Engineer: The target is a TIM barrel protein from Pseudomonas luteola, and the sequence may cover only one of its domains.
Target sequence: MTTPRFAISQLTTTPWPLTRDLELFAHLNADIELAEMKFDKDAGKLAEQFAQLNAHGLRPVSLPPEARTIYPATSALEPADPAERAALIKATIDRFAPFCTGIPVITNTGALGQSGNEAEVWEGCIKRYRELANHAADKGLSIAIEPLSPPMMSRDSILYTFMQGMS
Starting design, an 87-residue minibinder: MTLEEVLKTVVSLLPNGKLISFDEDDGDVTVKIEVNGKELEAVAKDGEEHRVRDSDDDLSLYVYVVDGSIYISISASDYYVIIYARS

This is the structural model for those sequences.
């Protein structure tokens, strides 16, 4: 079989259980962008889910965490504290790293709040992303900052080209 | 499978969703969809993005092309289509 030219996000089939996603994506001969919400938090069950994914011949190519952004976004306002959101992303890295390596954790800055001036918010954002990138690298993953999809871009990100600061 | 065939399949998962046309011509990528009777069309060339929404904000279509790679995203109520085609 040839190497797939396509990757499809599990967000495409958000209401579907994992097993249905795996069947469709294998049929389409697509790589898979994981969606954390489709996977169990228990390490044993997560290992079983990755075994199923591998049995379908699917290759993970990216991991958007459930806590997608450091700063709250219109699609997910809670938790409001950027430190708590960063900790959720770190926990996602820790949980998934044993089962997939060499892929980016896909994040976005979110909608930066109006507390403080823009320079302080920017510097805090850079610091948190540097810390997350170092943590991901220690676990065999990386951090990527991507533009949000069109429904969210004008409200949810001001820093879509931020990736250079992270590698 | 081709990107058009994959896109046709995944758009059909949207409520009354259809891919109306998909075209790659001279570096331009054109995507036209219909969801619940509403039509949207987006056109983007390499290095460009284009997003369109219906007047009720229930449907949006986004196309982004960079270095020959194509990102397509559709939002319809609680449903999303997200495809990344690598060059």
């Amino acid at each position: 079989m040839t190497t797939p030219r396509f990757a499809i996000s599990q967000l495409t089939t958000t209401p579907w259980p994992l097993t249905r996603d795996l069947e469709l994506f294998a049929h389409l001969n697509a790589d898979i962008e994981l969606a954390e919400m489709k996977f169990d938090k228990d390490a044993g069950k997560l290992a079983e889910q990755f075994a199923q994914l591998n049995a379908h011949g699917l290759r993970p190519v990216s991991l958007p965490p459930e806590a997608r952004t450091i700063y709250p976004a219109t699609s997910a306002l809670e938790p409001a504290d950027p430190a708590e959101r960063a900790a959720l992303i770190k926990a996602t890295i820790d949980r998934f790293a044993p089962f997939c390596t060499g892929i980016p954790v896909i994040t976005n800055t979110g909608a930066l709040g109006q507390s403080g001036n823009e320079a302080e918010v920017w510097e805090g954002c850079i610091k948190r992303y540097r810390e997350l990138a170092n943590h991901a690298a220690d676990k065999g993953l990386s951090i990527a900052i991507e533009p949000l999809s069109p429904p969210m871009m004008s409200r949810d990100s001001i820093l879509y080209t931020f990736m250079q600061g992270m590698s | 499978m081709t990107l058009e065939e994959v896109l046709k399949t995944v758009v059909s998962l949207l409520p009354n969703g259809k891919l109306i046309s998909f075209d790659e011509d001279d570096g331009d990528v054109t995507v036209k969809i219909e969801v619940n009777g509403k039509e949207l069309e987006a056109v983007a060339k390499d290095g460009e993005e284009h997003r369109v929404r219906d007047s009720d904000d229930d449907l949006s279509l986004y196309v982004y092309v960079v270095d020959g790679s194509i990102y397509i995203s559709i939002s319809a109520s609680d449903y999303y289509v997200i495809i990344y085609a690598r060059s």
Structures and binding effects here are all computed predictions, and none of them has been measured. The first step makes two swaps in the binder, Tyr62 to Phe and Ala85 to Tyr. What do they do?

Analyst: Tyr62, on strand 5, rests against the target's Pro150, and Ala85, on strand 7, sits against the target's Phe6. Together the swaps are predicted to be neutral, so the baseline stays as it is. Phe62 has no lasting contact with the target, and Tyr85 only grazes the target's Arg5 and Phe6. The extra bulk at 85 probably finds no good surface to cover.

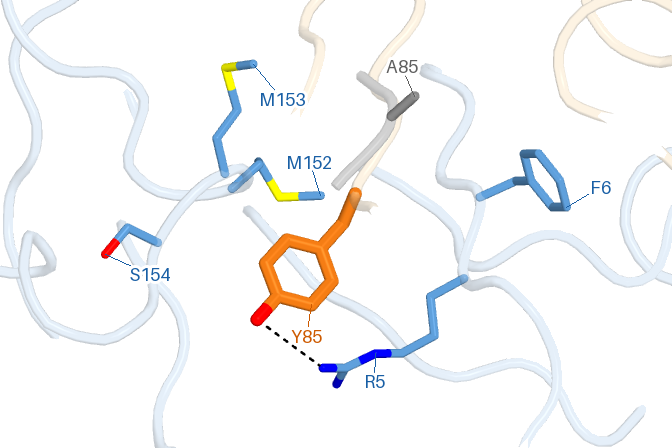
Close-up of Ala85 to Tyr, with the old side chain in gray, the new one in orange and target residues Arg5, Phe6, Met152, Met153 and Ser154 in blue. These views use one predicted model apiece and draw its polar contacts as dashes; the description keeps to bonds found in a majority of the models.

Engineer: The next step is a single swap near the start of the chain, Thr2 to Ile. Does a greasier residue matter there?

Analyst: Thr2 lies in the loop before the first helix and touches the target's Phe6 only lightly. With Ile, the design is less likely to bind, by the model, and the baseline is unchanged. The prediction no longer settles on a trustworthy placement for the binder, so there are no new contacts to interpret and the cause stays open.

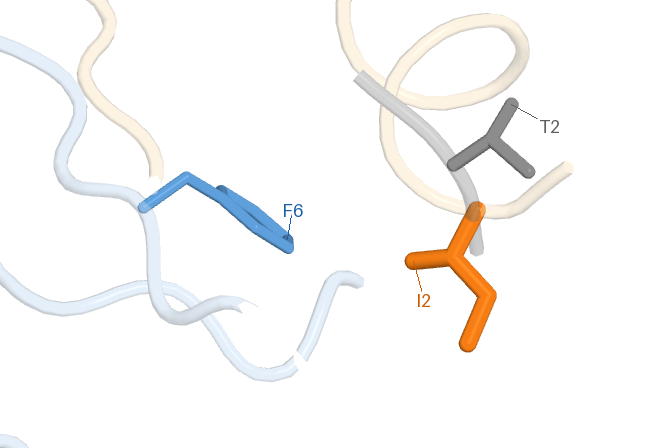
Close-up of Thr2 to Ile, with target residue Phe6 drawn.

Engineer: Now three swaps at once: Leu13 to Trp, Ile82 to Val and Arg86 to Tyr. What were those residues doing?

Analyst: Leu13, on helix 1, packs against the target's Trp16. Ile82, on strand 7, packs on the target's Ser9 and makes backbone hydrogen bonds to Ser9 and Thr12. Arg86, in the closing loop, pairs backbone to backbone with the target's Arg5, but its positive charge lies near another, the target's Arg59.

The modelled interaction is about as strong as before, so nothing is carried forward. That is striking, because contacts multiply. Trp13 reaches the target's Thr12, Thr13, Trp16, Leu24 and Leu28, while Tyr86 covers Arg5, Phe6 and Ala7 and hydrogen-bonds to Asp31. Val82 keeps its old contacts. The added contacts may carry costs that a contact list doesn't show.

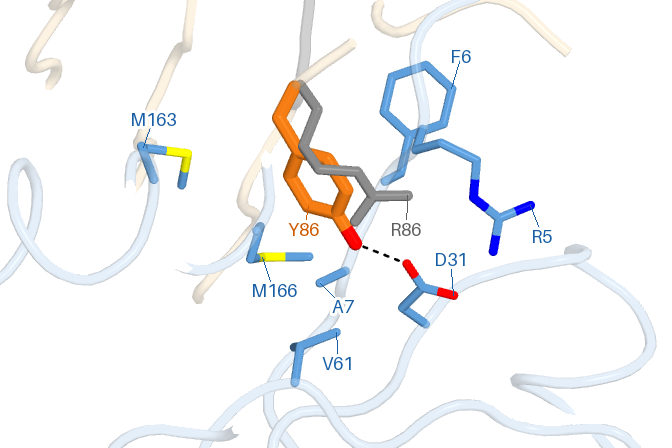
Close-up of Arg86 to Tyr, with target residues Arg5, Phe6, Ala7, Asp31, Val61, Met163 and Met166 drawn.

Engineer: Position 86 comes up again, this time as Arg86 to Leu, alongside Tyr62 to Met. How does that pair do?

Analyst: The old residues are the ones already described: Tyr62 against the target's Pro150, and Arg86 bonded through its backbone to the target's Arg5, with Arg59 close by. The pair is expected neither to help nor to hurt, and the baseline holds. Met62 loses the Pro150 contact, while Leu86 keeps the backbone bond. Losing a contact at 62 and removing a like-charge clash at 86 might cancel out, though the pair can't show that.

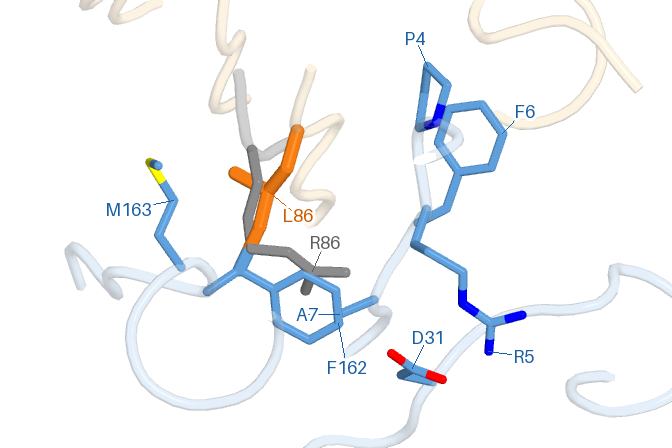
Close-up of Arg86 to Leu, with target residues Pro4, Arg5, Phe6, Ala7, Asp31, Phe162 and Met163 drawn.

Engineer: What if Leu13 is cut back instead? This step swaps Leu13 to Ala and Ser75 to Ala.

Analyst: Leu13 covers the target's Trp16, whereas Ser75, on strand 6, has no steady contact with the target. The combination is predicted to be deleterious, so the baseline remains the starting design. No reliable placement emerges for the altered binder. Ala is much smaller than Leu and would cover less of Trp16, which may contribute, but the two swaps aren't separated.

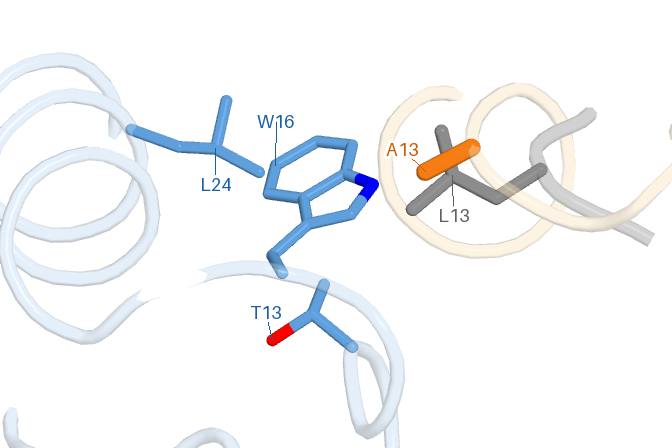
Close-up of Leu13 to Ala, with target residues Thr13, Trp16 and Leu24 drawn.

Engineer: Next, two swaps involving Phe: Leu3 to Phe on helix 1 and Tyr84 to Phe on strand 7. What is at stake?

Analyst: Leu3 packs on the target's Phe6. Tyr84 forms a backbone-to-backbone hydrogen bond with the target's Ala7, with no steady side-chain contact. The modelled interaction gets much stronger, and both swaps enter the baseline.

Phe3 still packs on Phe6. Phe84 keeps the backbone bond and now also packs on the target's Ala7, Glu33 and Val61. Elsewhere, the binder's Val6 reaches the target's Leu28 and its Ile83 reaches Ile8. Dropping the hydroxyl at 84 plausibly suits a mostly nonpolar contact, but the two swaps share the credit for now.

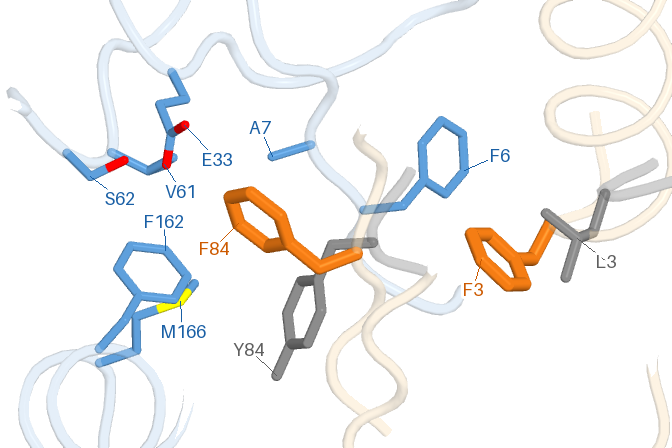
Close-up of Leu3 to Phe and Tyr84 to Phe, with target residues Phe6, Ala7, Glu33, Val61, Ser62, Phe162 and Met166 drawn.

Engineer: From that baseline, Phe3 becomes Tyr and, on strand 6, Tyr71 becomes Val. Does a hydroxyl at position 3 change much?

Analyst: Phe3 packs on the target's Phe6, and Tyr71 has no steady target contact. By the model, the altered design is far less likely to bind, and the baseline keeps Phe3 and Tyr71. Tyr3 actually holds Phe6 and adds the target's Pro4. The visible loss is at the binder's Ile82, which gives up its backbone pairing and packing with the target's Ser9, along with its contact to Leu11. That disruption fits the drop, but which swap causes it is unclear.

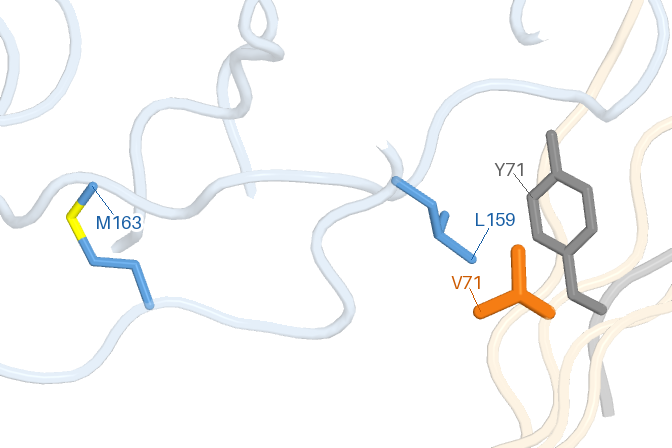
Close-up of Tyr71 to Val, with target residues Leu159 and Met163 drawn.

Engineer: A single swap on helix 1 follows: Thr9 to Val. The two side chains are close in size, so what could differ?

Analyst: Polarity. Thr9 packs on the target's Leu28, a purely nonpolar side chain. The swap is predicted to be beneficial, by a clear but not dramatic margin, and Val9 joins Phe3 and Phe84 in the baseline. It touches the same Leu28. The likely reason is that Val puts a nonpolar methyl where Thr carries a hydroxyl.

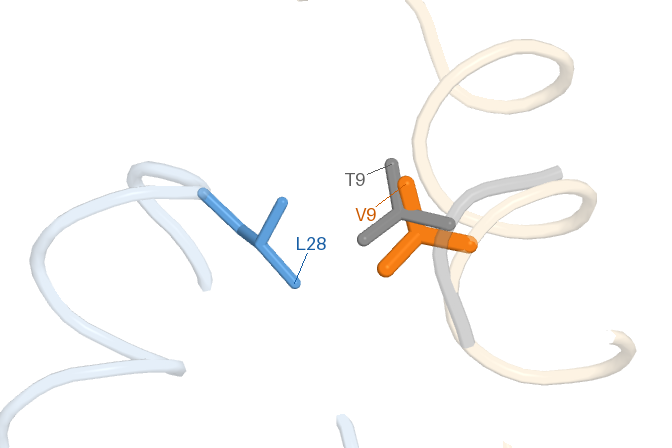
Close-up of Thr9 to Val, with target residue Leu28 drawn.

Engineer: Now the very first residue, Met1 to Arg, on its own. What does Met1 hold?

Analyst: It sits in the opening loop and packs on the target's Leu28. The swap is expected to hurt, so Met1 stays in the baseline. Arg1 still packs on Leu28 and even gains a hydrogen bond to the target's His27. Nothing in those contacts explains the decline, and the extra bond evidently isn't enough to prevent it.

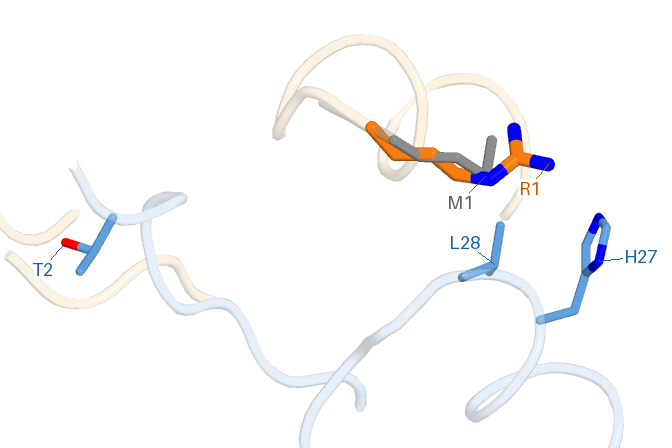
Close-up of Met1 to Arg, with target residues Thr2, His27 and Leu28 drawn.

Engineer: Another triple step: Leu13 to Met, Ile82 to Val and Arg86 to His. Where do the old residues stand in the current baseline?

Analyst: Leu13 is on the target's Trp16. Ile82 packs on the target's Ser9 and Leu11 and keeps its backbone bonds to Ser9 and Thr12. Arg86 has its backbone pairing with the target's Arg5. The trio is predicted to be strongly deleterious, and none of it is kept.

Met13 touches Trp16 and also Leu24. His86 adds Arg5 and Phe6 packing and a hydrogen bond to the target's Asp31. Val82 keeps the backbone bonds but loses Leu11, as a shorter side chain might. That small loss hardly accounts for so large a drop, and the three swaps can't be told apart.

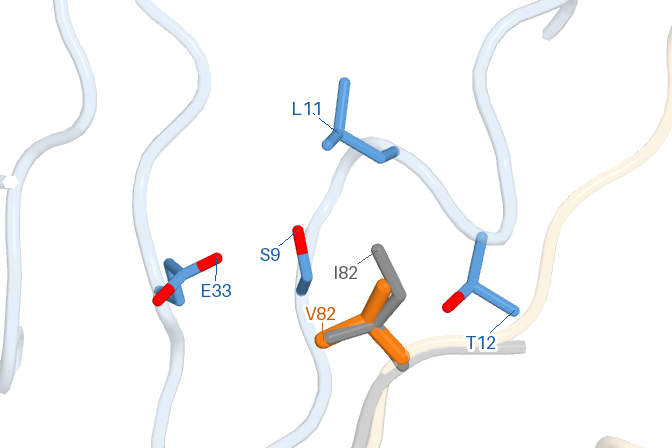
Close-up of Ile82 to Val, with target residues Ser9, Leu11, Thr12 and Glu33 drawn.

Engineer: Then position 84 by itself, Phe84 to Leu. Is any nonpolar side chain good enough?

Analyst: Phe84 pairs with the target's Ala7 through the backbone and packs on Ala7, Glu33 and Val61. With Leu, the modelled interaction gets much weaker, and Phe84 stays. The backbone bond survives, but the side chain now meets the target's Met153 instead of its three former partners. Leu is smaller and lacks the flat aromatic ring, so it probably fills this site poorly.

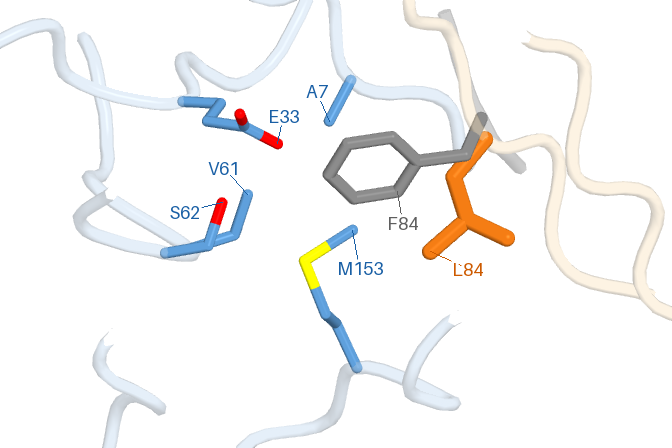
Close-up of Phe84 to Leu, with target residues Ala7, Glu33, Val61, Ser62 and Met153 drawn.

Engineer: What about an aromatic residue with a hydroxyl? This step swaps Phe84 to Tyr, plus Asp67 to Glu in a loop.

Analyst: Phe84 has the contacts just listed, and Asp67 has no steady one. A large loss is predicted for the pair, so the baseline doesn't move. Tyr84 keeps the backbone bond and the packing on the target's Ala7 and Val61, and it gains a hydrogen bond to Ser62, but it no longer packs on Glu33. The binder's Val10 also loses the target's Thr12. The hydroxyl may fit badly in this spot, though Glu67 is a second change.

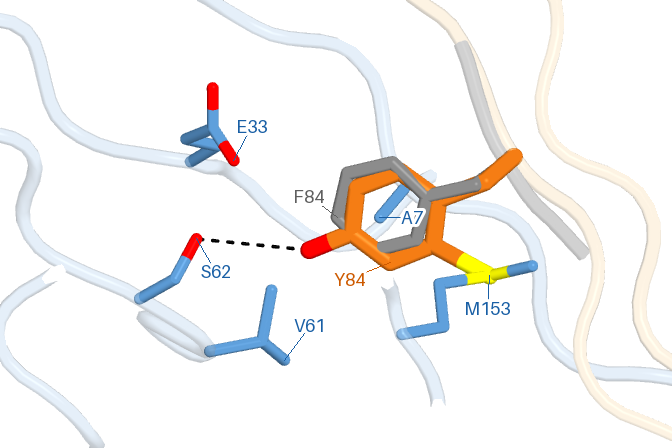
Close-up of Phe84 to Tyr, made alongside Asp67 to Glu, with target residues Ala7, Glu33, Val61, Ser62 and Met153 drawn.

Engineer: Back to helix 1, with one swap: Phe3 to Met. Can a flexible side chain replace the ring?

Analyst: Phe3 packs on the target's Phe6. By the model, the Met version is far less likely to bind, and Phe3 is retained. Met3 has no steady contact with the target at all. The binder's Ala85 moves onto Phe6, while its Val10 lets go of the target's Ile8 and Thr12. An aromatic side chain seems the better partner for Phe6, as rings often pack well together.

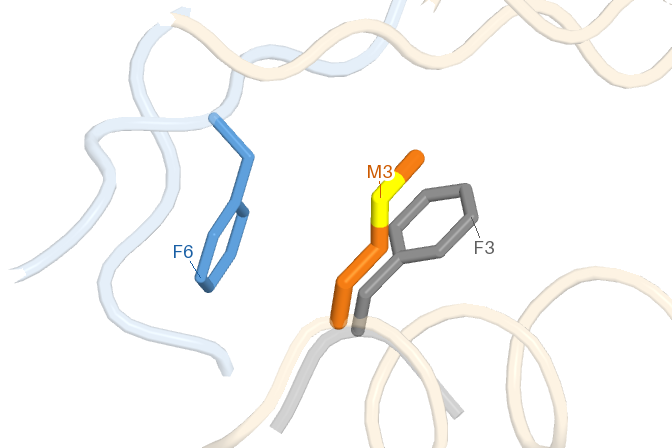
Close-up of Phe3 to Met, with target residue Phe6 drawn.

Engineer: Position 13 gets an aromatic residue again: Leu13 to Tyr, with Ile70 to Leu on strand 6. What is the result?

Analyst: Leu13 packs on the target's Trp16, and Ile70 has no steady target contact. The two swaps are expected to hurt badly, and the baseline keeps both original residues. Tyr13 holds Trp16 and adds Leu24, yet the binder's Val10 loses the target's Ile8 and Thr12. The gain at 13 may come at the expense of helix packing nearby, but the swaps remain entangled.

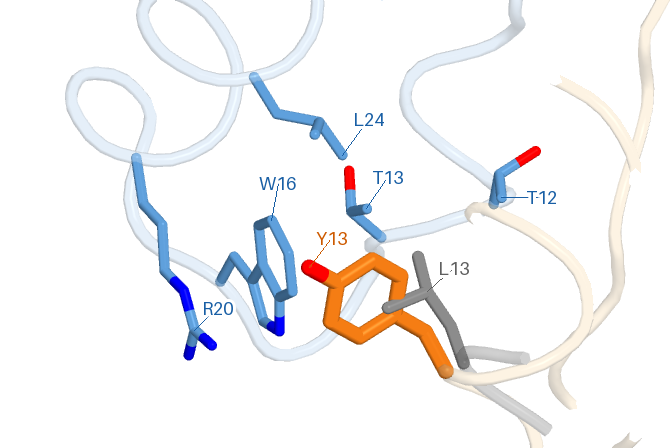
Close-up of Leu13 to Tyr, with target residues Thr12, Thr13, Trp16, Arg20 and Leu24 drawn.

Engineer: Here is Phe84 to Tyr without any companion. Does that settle the earlier question?

Analyst: It does, as far as predictions can. Phe84 starts from the same backbone bond and the same packing on the target's Ala7, Glu33 and Val61. Alone, the swap is predicted to be severely deleterious, so Phe84 remains. Tyr84 hydrogen-bonds to the target's Glu33 and Ser62 but no longer packs on Val61, and the binder's Val10 again loses Thr12. The new polar contacts probably don't repay the cost of placing a hydroxyl here.

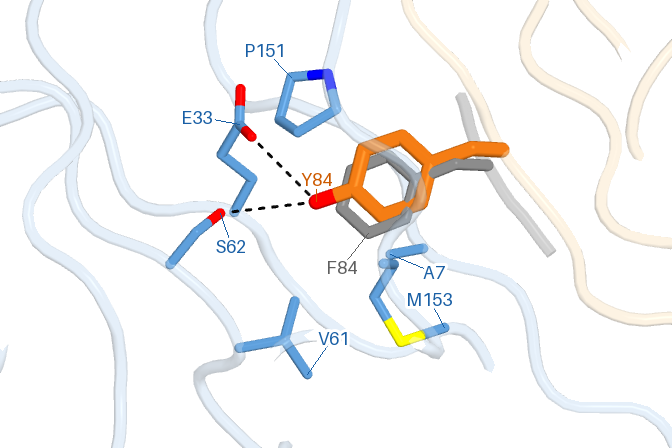
Close-up of Phe84 to Tyr as a lone swap, with target residues Ala7, Glu33, Val61, Ser62, Pro151 and Met153 drawn.

Engineer: Three more together: Val6 to Leu, Leu13 to Val and Tyr71 to Arg. What do they replace?

Analyst: Val6, on helix 1, packs on the target's Phe6, Ile8 and Leu28. Leu13 covers Trp16, and Tyr71 has no steady target contact. The modelled interaction becomes drastically weaker, and the baseline is untouched. The model can't place this version with any confidence, so no contacts can be read and no single swap can be blamed.

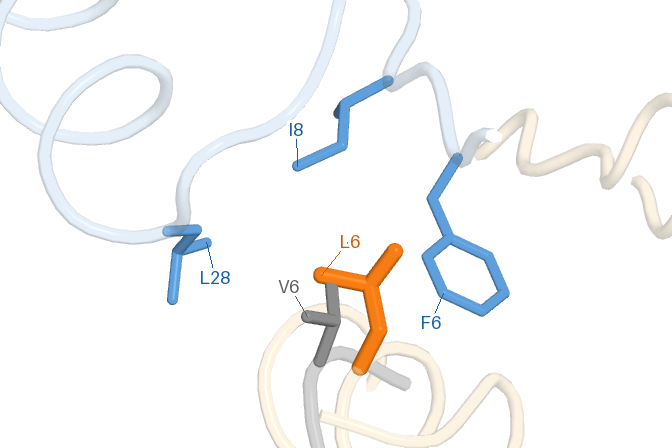
Close-up of Val6 to Leu, with target residues Phe6, Ile8 and Leu28 drawn.

Engineer: This step combines Met1 to Arg, Val6 to Ala and Arg86 to Leu. What happens when the three are made together?

Analyst: Met1 packs on the target's Leu28, Val6 on Phe6, Ile8 and Leu28, and Arg86 bonds through its backbone to Arg5. The trio is predicted to be beneficial, a clear gain, and all three enter the baseline. Arg1 keeps Leu28, Ala6 keeps only Phe6, and Leu86 keeps the backbone bond. The contacts don't explain the improvement. Since Arg1 alone is predicted to hurt, the benefit presumably comes from the other two swaps or from the combination.

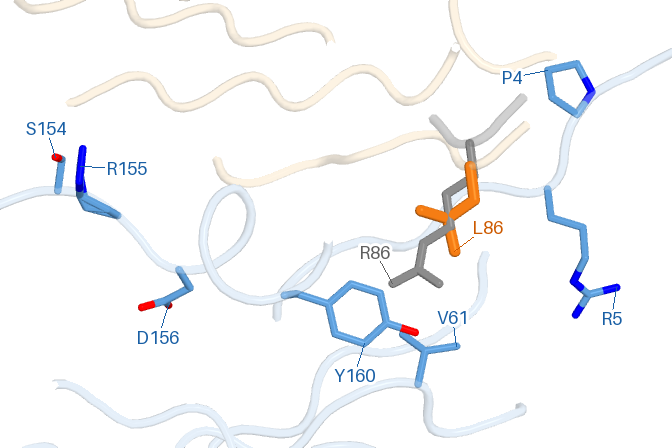
Close-up of Arg86 to Leu, made alongside Met1 to Arg and Val6 to Ala, with target residues Pro4, Arg5, Val61, Ser154, Arg155, Asp156 and Tyr160 drawn.

Engineer: Which design is the best overall, then?

Analyst: The one from that step. It carries Arg1, Phe3, Ala6, Val9, Phe84 and Leu86, and it is predicted to bind far better than the starting design.
Final design: RTFEEALKVVVSLLPNGKLISFDEDDGDVTVKIEVNGKELEAVAKDGEEHRVRDSDDDLSLYVYVVDGSIYISISASDYYVIIFALS

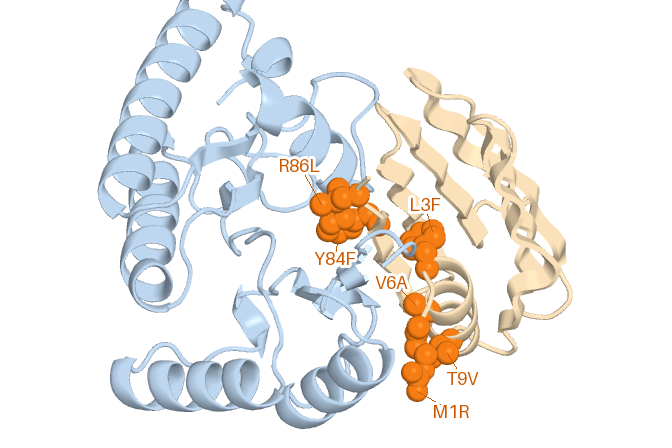
The whole final complex, with the target in pale blue, the binder in pale orange and the side chains that differ from the start shown as orange spheres.

Engineer: What does this target want from a binder?

Analyst: The predictions favor two elements working together: strand 7, paired with the target through its backbone, and helix 1, laying nonpolar side chains on the surface beside it. On the strand, Ile82 bonds to the target's Ser9 and Thr12, and Phe84 to Ala7. Position 84 gives the clearest lesson. It wants Phe, since Leu and Tyr each do far worse alone.

On the helix, position 3 favors Phe against the target's Phe6. Met alone is strongly disfavored, and Tyr does badly in company with another swap. Position 9 favors a small nonpolar residue, Val over Thr, against Leu28. Leu13 is worth keeping over Trp16: no replacement improves the design, although each is tried only alongside other swaps. At position 2, Ile is best avoided.

Some positions stay uncertain. Val at 82 appears in one neutral and one harmful combination. Arg1, Ala6 and Leu86 help as a set, but Arg1 alone does not. At 86, the backbone bond to Arg5 survives every side chain tried, so that bond doesn't tell them apart.

The broader caution is against counting contacts. Several swaps add hydrogen bonds or packing and still fare no better, or much worse. What the predictions reward is a nonpolar side chain of the right shape that leaves the strand pairing and the neighboring helix contacts in place.